The target is a helix-turn-helix transcriptional regulator from Eubacteriales, or possibly one domain of it.

Target sequence: MADLYEFSAALRETVQSARVAHGYTQDEVGEYVGKAGKSISNIERGIANPEFKTVYKLIRLLEIDANKVFYPEQTSDGSTVDQFKRLLAGCTDEELEMLLDVSRDILAHTRKRNEVDAVALV

Starting binder sequence: SAREIIRRMLEVMRRIEERSEELMDELEPIFEEMEEDEGESEDEANERVAAVLEVYQREIGELYDELDRLLEELIRALQ

All structures and binding outcomes here are computed predictions, and none has been tested by experiment.

Round 1 applies R3→Y + S20→L + M24→L + D68→T to the binder. On its first helix, S20 hydrogen-bonds to target N67, and M24 nestles among target Y56, I59, R60 and A66; R3 and D68 make no lasting contact. After these mutations, the binder is predicted to show a large loss in affinity relative to the starting design. No reliable bound structure emerges. Branched leucine may fit poorly where flexible methionine or small serine sat.

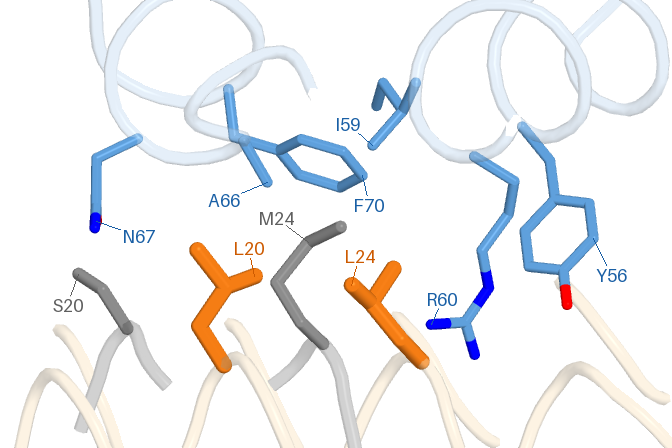
M24→L and S20→L near target Y56, I59, R60, A66 and N67, with old side chains gray, new ones orange and target residues blue. In every panel, a dashed line is a polar contact in that particular model; some don't hold up in repeat predictions, and the text doesn't count them.

Round 2 tries I6→L + M24→Q + E35→D + L67→F. Besides M24, only E35 engages the target, through salt bridges to K53 and K57. In the prediction, this set hurts binding badly, and the binder cannot be placed with confidence. Glutamine would bring a polar amide into M24's largely nonpolar site, a plausible cause, though not an isolated one.

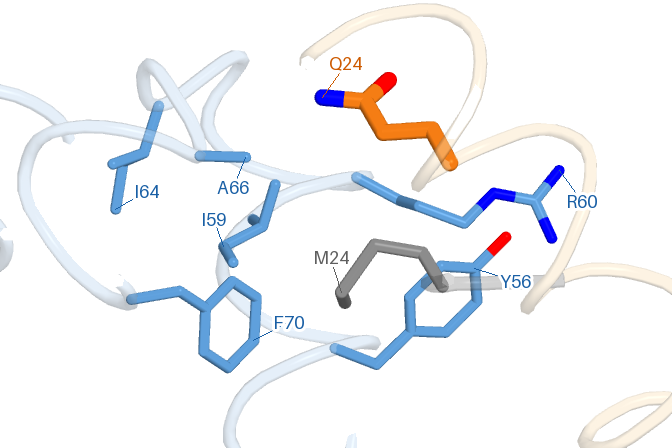
M24→Q among target Y56, I59, R60 and A66.

Round 3 makes M13→Q + S41→T + N46→D + D68→N. Of these, only N46 reaches the target, grazing L4 and F52. Were the binder to take them on, the expected result would be a loss of binding. D46 still brushes target F52, but the binder shifts, losing the bond from S20 to target N67 and the contact of Q57 with target Y71. The mutated residues' own contacts do not explain the shift.

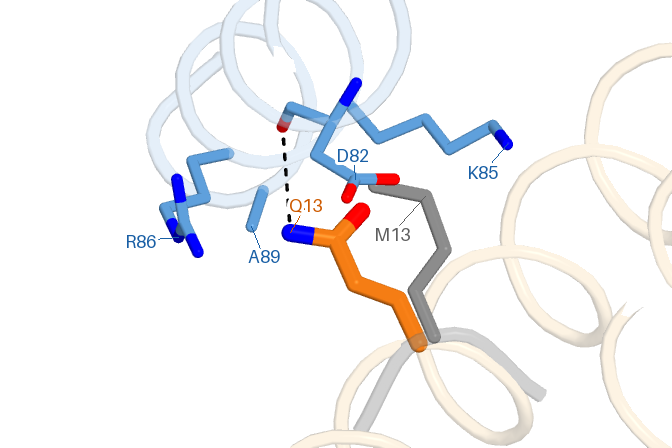
M13→Q with target D82, K85, R86 and A89.

Round 4 pairs L23→W + E35→Y. L23 rests against target F70, while E35 pairs with the two target lysines. If these go ahead, the running best is predicted to remain the better binder. The variant has no dependable placement. Tryptophan may be too bulky beside F70, and tyrosine cannot supply the charge for a salt bridge.

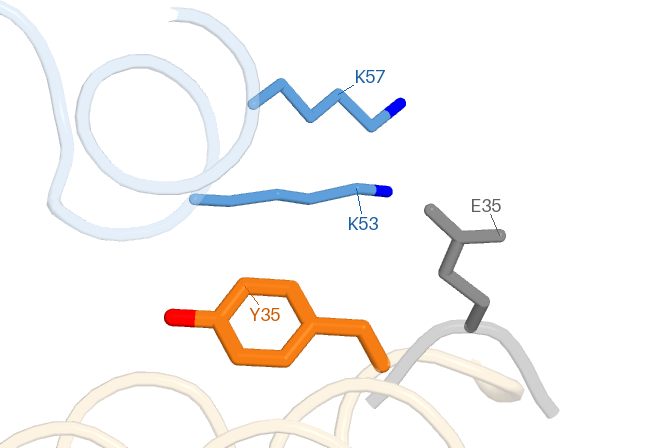
E35→Y near target K53 and K57, with the variant overlaid on the earlier design's pose.

Round 5 brings R3→P + I6→L + L23→Q + E28→D. R3 and I6 are unengaged, L23 meets target F70, and E28 lies against target Y56 while forming a salt bridge with R60. The binder shows a predicted loss in affinity. It repositions: P3 and L6 reach target L100, Q23 hydrogen-bonds to target Y71, and D28 keeps the salt bridge. However, binder positions 23, 56 and 57 all give up contacts with target F70, which the new interactions apparently cannot replace.

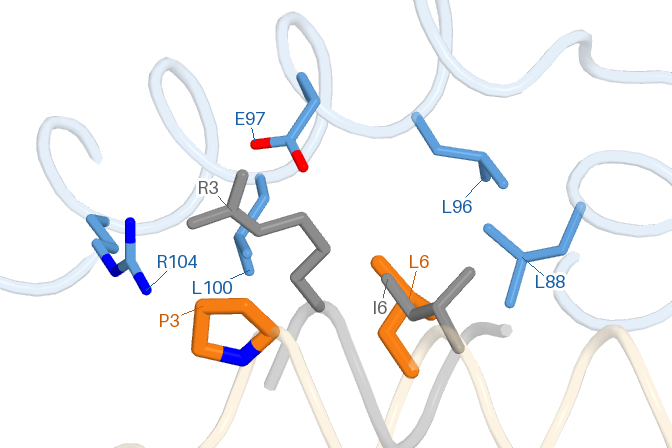
I6→L and R3→P near target L88, L96, E97 and L100.

Round 6 tests S20→R + Y64→N. S20 bonds to target N67, and Y64, on the second helix, leans on target Y71 and Q74. Computed binding suffers greatly, with no credible complex. Arginine may crowd the serine's site, while asparagine removes an aromatic surface; this pair cannot separate the two effects.

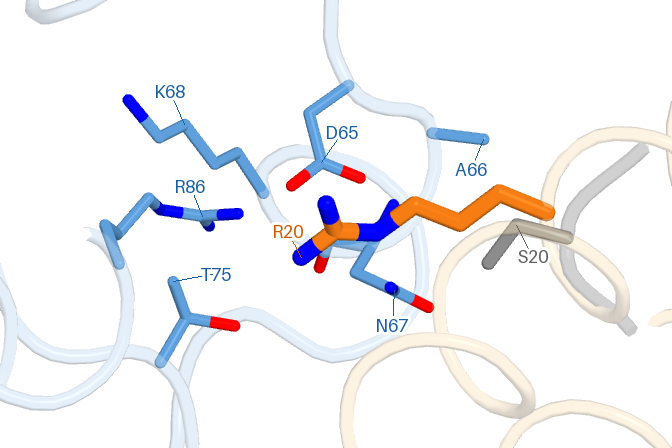
S20→R near target D65, A66 and N67, with the variant overlaid on the earlier design's pose.

Round 7 introduces I6→V + L23→K + Q57→H + L78→Y. L23 touches target F70, and Q57 bonds to that residue's backbone and lies along target Y71; I6 and L78 are free. Adopting these would bring a large predicted loss of binding. The bound arrangement is unresolved. Lysine's charge beside F70 is one suspect, as every replacement of L23 so far has come in a losing set.

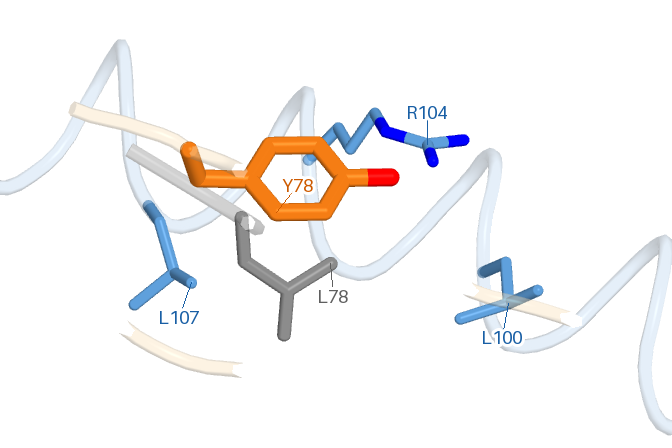
L78→Y near target L100, R104 and L107, with the variant overlaid on the earlier design's pose.

Round 8 combines I60→Q + Y64→F. Both old residues touch target Y71, and Y64 also meets Q74. If the pair goes ahead, the running best is predicted to be outperformed. Q60 keeps the Y71 contact and adds a hydrogen bond to target N67, while F64 keeps both partners without a hydroxyl. Glutamine probably suits a site that offers both a ring and an amide, though the credit belongs to the pair. Both mutations are carried forward.

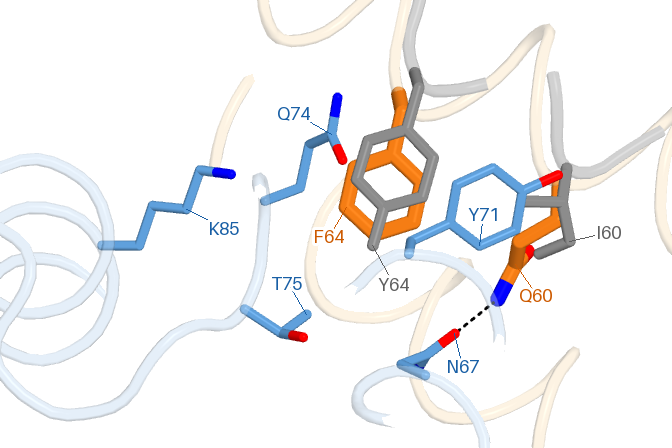
Y64→F and I60→Q near target N67, Y71 and Q74.

Round 9 adds A50→M + Y56→F + Q57→R + Q79→S. Binder Y56 bonds to target N67 and touches F70 and Y71, Q57 has a backbone hydrogen bond with target Y71, and A50 and Q79 are unengaged. The binder shows a predicted gain in affinity. M50 reaches target D3 and F52, and F56 keeps F70. R57 lies along target Y5 and Y71, bonds to the F70 backbone and forms a salt bridge with E73. The longer side chains likely repay the lost N67 bond. All four mutations are kept.

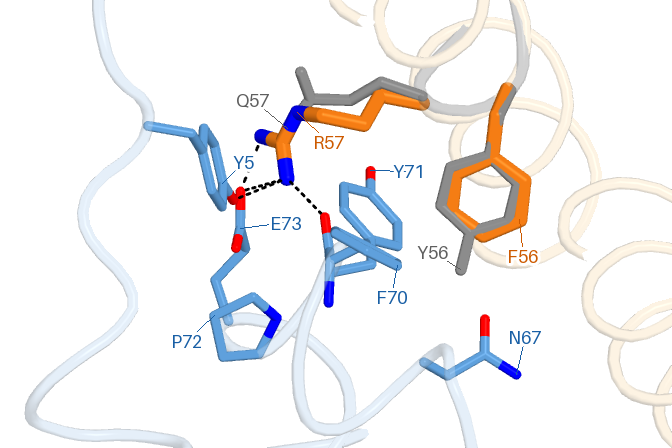
Q57→R and Y56→F near target Y5, N67, F70, Y71 and E73, with the old binder overlaid on the new pose.

Round 10 makes E42→N + D68→S. E42 sits near the like charge of target E51, and D68 now hydrogen-bonds to target T80. The pair neither helps nor hurts predicted binding, so the running best stands. Neither new residue holds a contact. Either both interactions matter little, or relieving the repulsion offsets losing the bond.

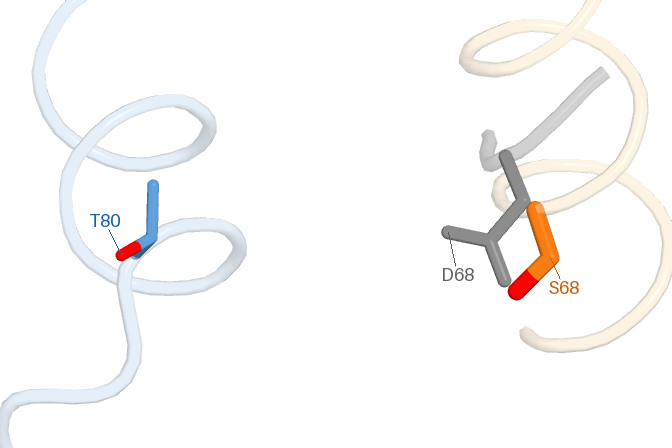
D68→S beside target T80.

Round 11 tries R58→A + D68→N. R58 has no target partner, and D68 has its bond to target T80. Were the binder to accept these, essentially no change in binding would be expected, and they are set aside. A58 stays unengaged and N68 bonds to target K85 instead, suggesting that position 68 needs no particular partner.

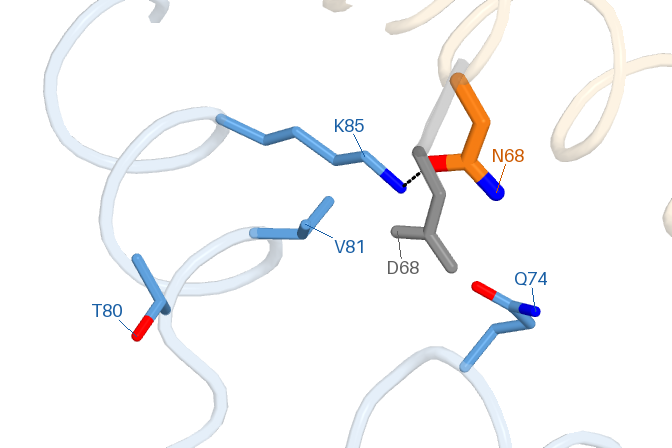
D68→N near target T80 and K85.

Round 12 tests N46→D + L78→D. N46 rests on target F52, and L78 skims target L87 and E95. The running best is predicted to be matched, and it stays. D46 retains F52, while D78 sits near the negative charge of target E95. That cost is probably small because it falls at the edge of the interface.

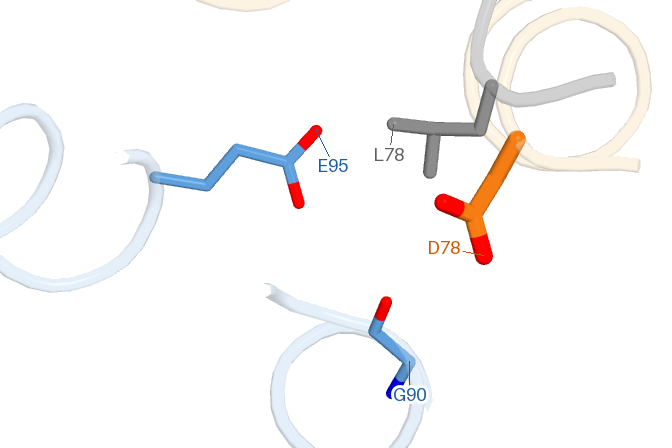
L78→D near target G90 and E95, with the old binder overlaid on the new pose.

Round 13 applies R3→M + E35→D + M50→R + F64→N. On the target, R3 touches V102, E35 pairs with K53, M50 meets D3 and F52, and F64 covers Y71 and Q74. The binder shows predicted parity in affinity, and nothing is kept. D35 preserves the salt bridge, R50 keeps F52, and N64 keeps only Q74. M3 spreads over target D93, L96, E97 and L100, perhaps compensating. With D35 and N64 tolerated here, suspicion for rounds 2 and 6 shifts toward M24→Q and S20→R.

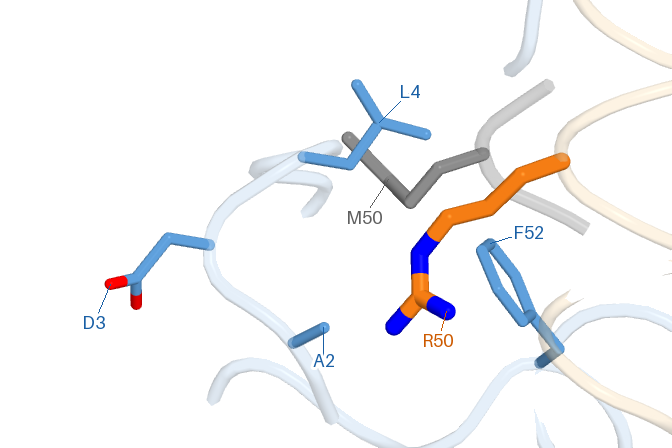
M50→R near target D3, L4 and F52.

Round 14 pairs S20→K + F64→T. S20 now only grazes target D65, A66 and N67, while F64 lies against target Y71 and Q74. Together they hurt modelled binding. K20 gains a salt bridge to target D65, but T64 hardly reaches Y71, and binder M24 and L27 lose target A66 and F70, respectively. A long residue at position 20 may push the helix away from these nonpolar partners.

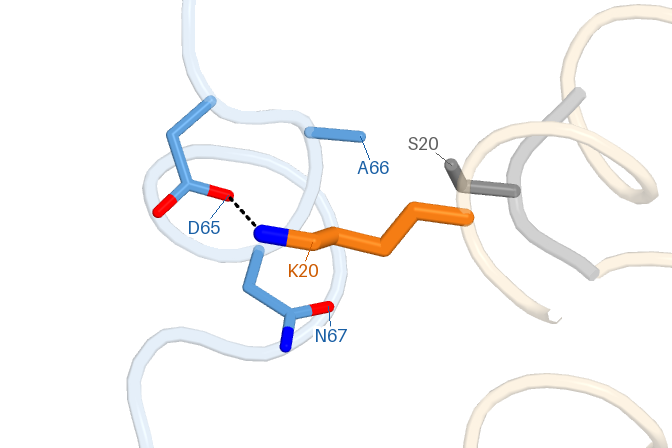
S20→K beside target D65, A66 and N67.

Round 15 brings R3→K + L27→K + D68→P + L71→Q. On the target, R3 touches V102, L27 sits against Y56 and F70, D68 bonds to T80, and L71 meets Q83 and F84. Taking these on would cause a large predicted loss of binding, and no trustworthy complex forms. Likely reasons are a charge placed against aromatic rings and a proline disrupting the second helix.

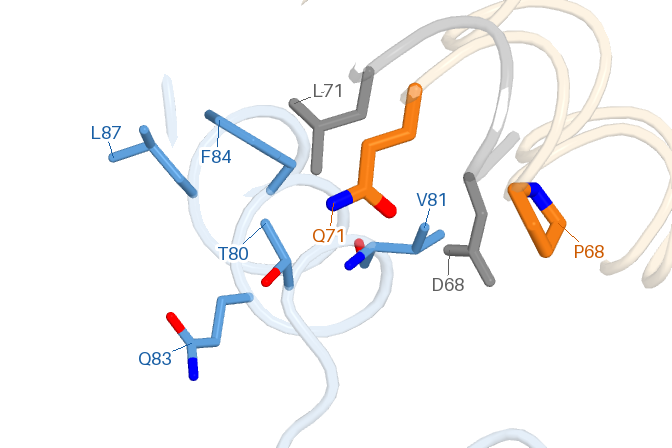
L71→Q and D68→P near target T80, Q83 and F84.

Round 16 makes N46→E + L53→I + F64→I + L67→F. On the target, N46 touches F52, L53 spans F52 and F70, F64 meets Y71 and Q74, and L67 touches T80. If these go ahead, the running best is expected to be the stronger binder. E46, I53 and I64 keep their partners, and only F67 loses contact. That explains little, although isoleucine's branching near the backbone may worsen the fit.

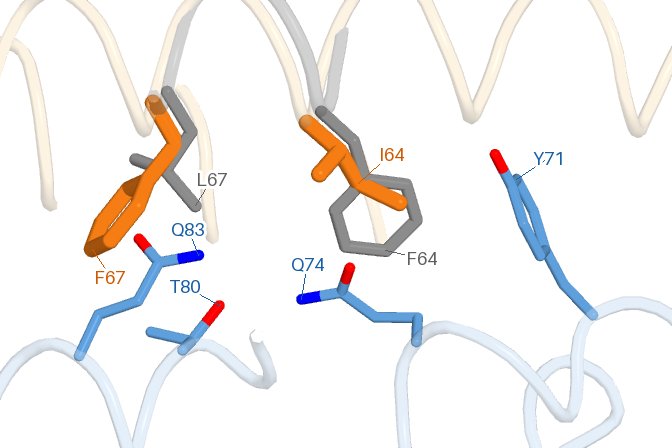
F64→I and L67→F near target Y71, Q74 and T80.

Round 17 introduces L10→I + S20→A + L27→M + L67→M. On the target, L10 touches I106, S20 skims D65, A66 and N67, L27 meets Y56 and F70, and L67 touches T80. The binder shows a predicted gain in affinity. I10 now meets target L88, M27 keeps both rings, M67 disengages, and binder I16 gains a backbone hydrogen bond with target N67. Small A20, still just brushing the target, and flexible M27 may let the first helix settle better. All four are carried forward.

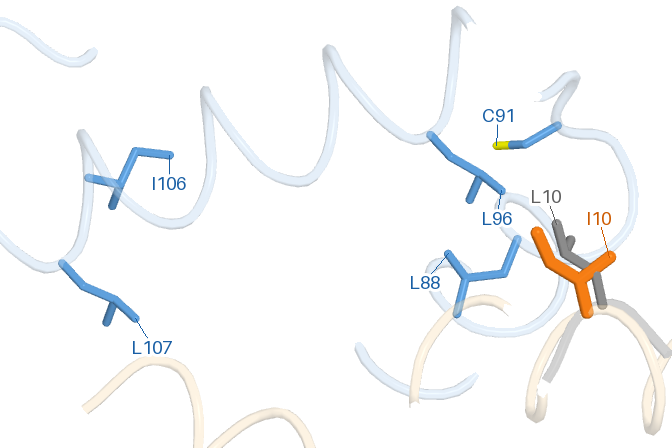
L10→I near target L88, L96 and I106.

Round 18 tries I10→L + S79→Q, restoring two original residues. I10 touches target L88, and S79 is free. Predicted binding is neither helped nor hurt, so the running best stays. L10 also meets L88, and Q79 reaches target R111 with a backbone hydrogen bond. The previous gain therefore probably owes little to isoleucine at position 10.

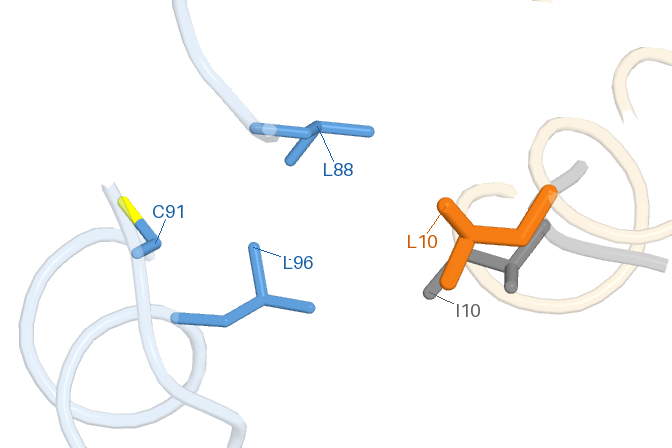
I10→L near target L88, C91 and L96.

The best design overall comes from round 17. It has a confidently modelled interface and is predicted to bind far better than the starting design.

Final binder sequence: SAREIIRRMIEVMRRIEERAEELMDEMEPIFEEMEEDEGESEDEANERVMAVLEVFRREQGELFDEMDRLLEELIRALS

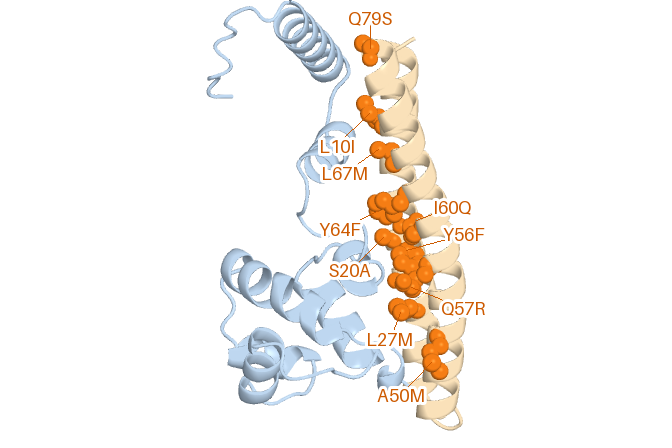
The whole final complex, with the target pale blue, the binder pale orange and side chains that differ from the start shown as orange spheres.

The predictions favor a nonpolar face covering the target's F52, Y56 and F70. On the binder's first helix, that means leucine at 23, methionine at 24, methionine or leucine at 27 and phenylalanine at 31. The second helix contributes V49, M50, L53 and F56. Position 20 does best small, as alanine or serine.

Around this core, the favored side chains match the target's polar groups. Binder D25 and E28 pair with target R60, and an acid at 35 pairs with target K53. Binder Q60 and R57 lie against target Y71 while reaching N67 and E73, respectively. Phenylalanine at 64 also covers Y71, though asparagine is tolerated in one combination. Binder positions 42, 58 and 78 appear forgiving.

The predictions argue against long or bulky residues at 20, replacing L23 or M24, lysine at 27 and proline within the second helix. Since every mutation is tested alongside others, these preferences remain inferences, but they suggest that an extra hydrogen bond or salt bridge is a poor trade for the nonpolar contacts around target F70.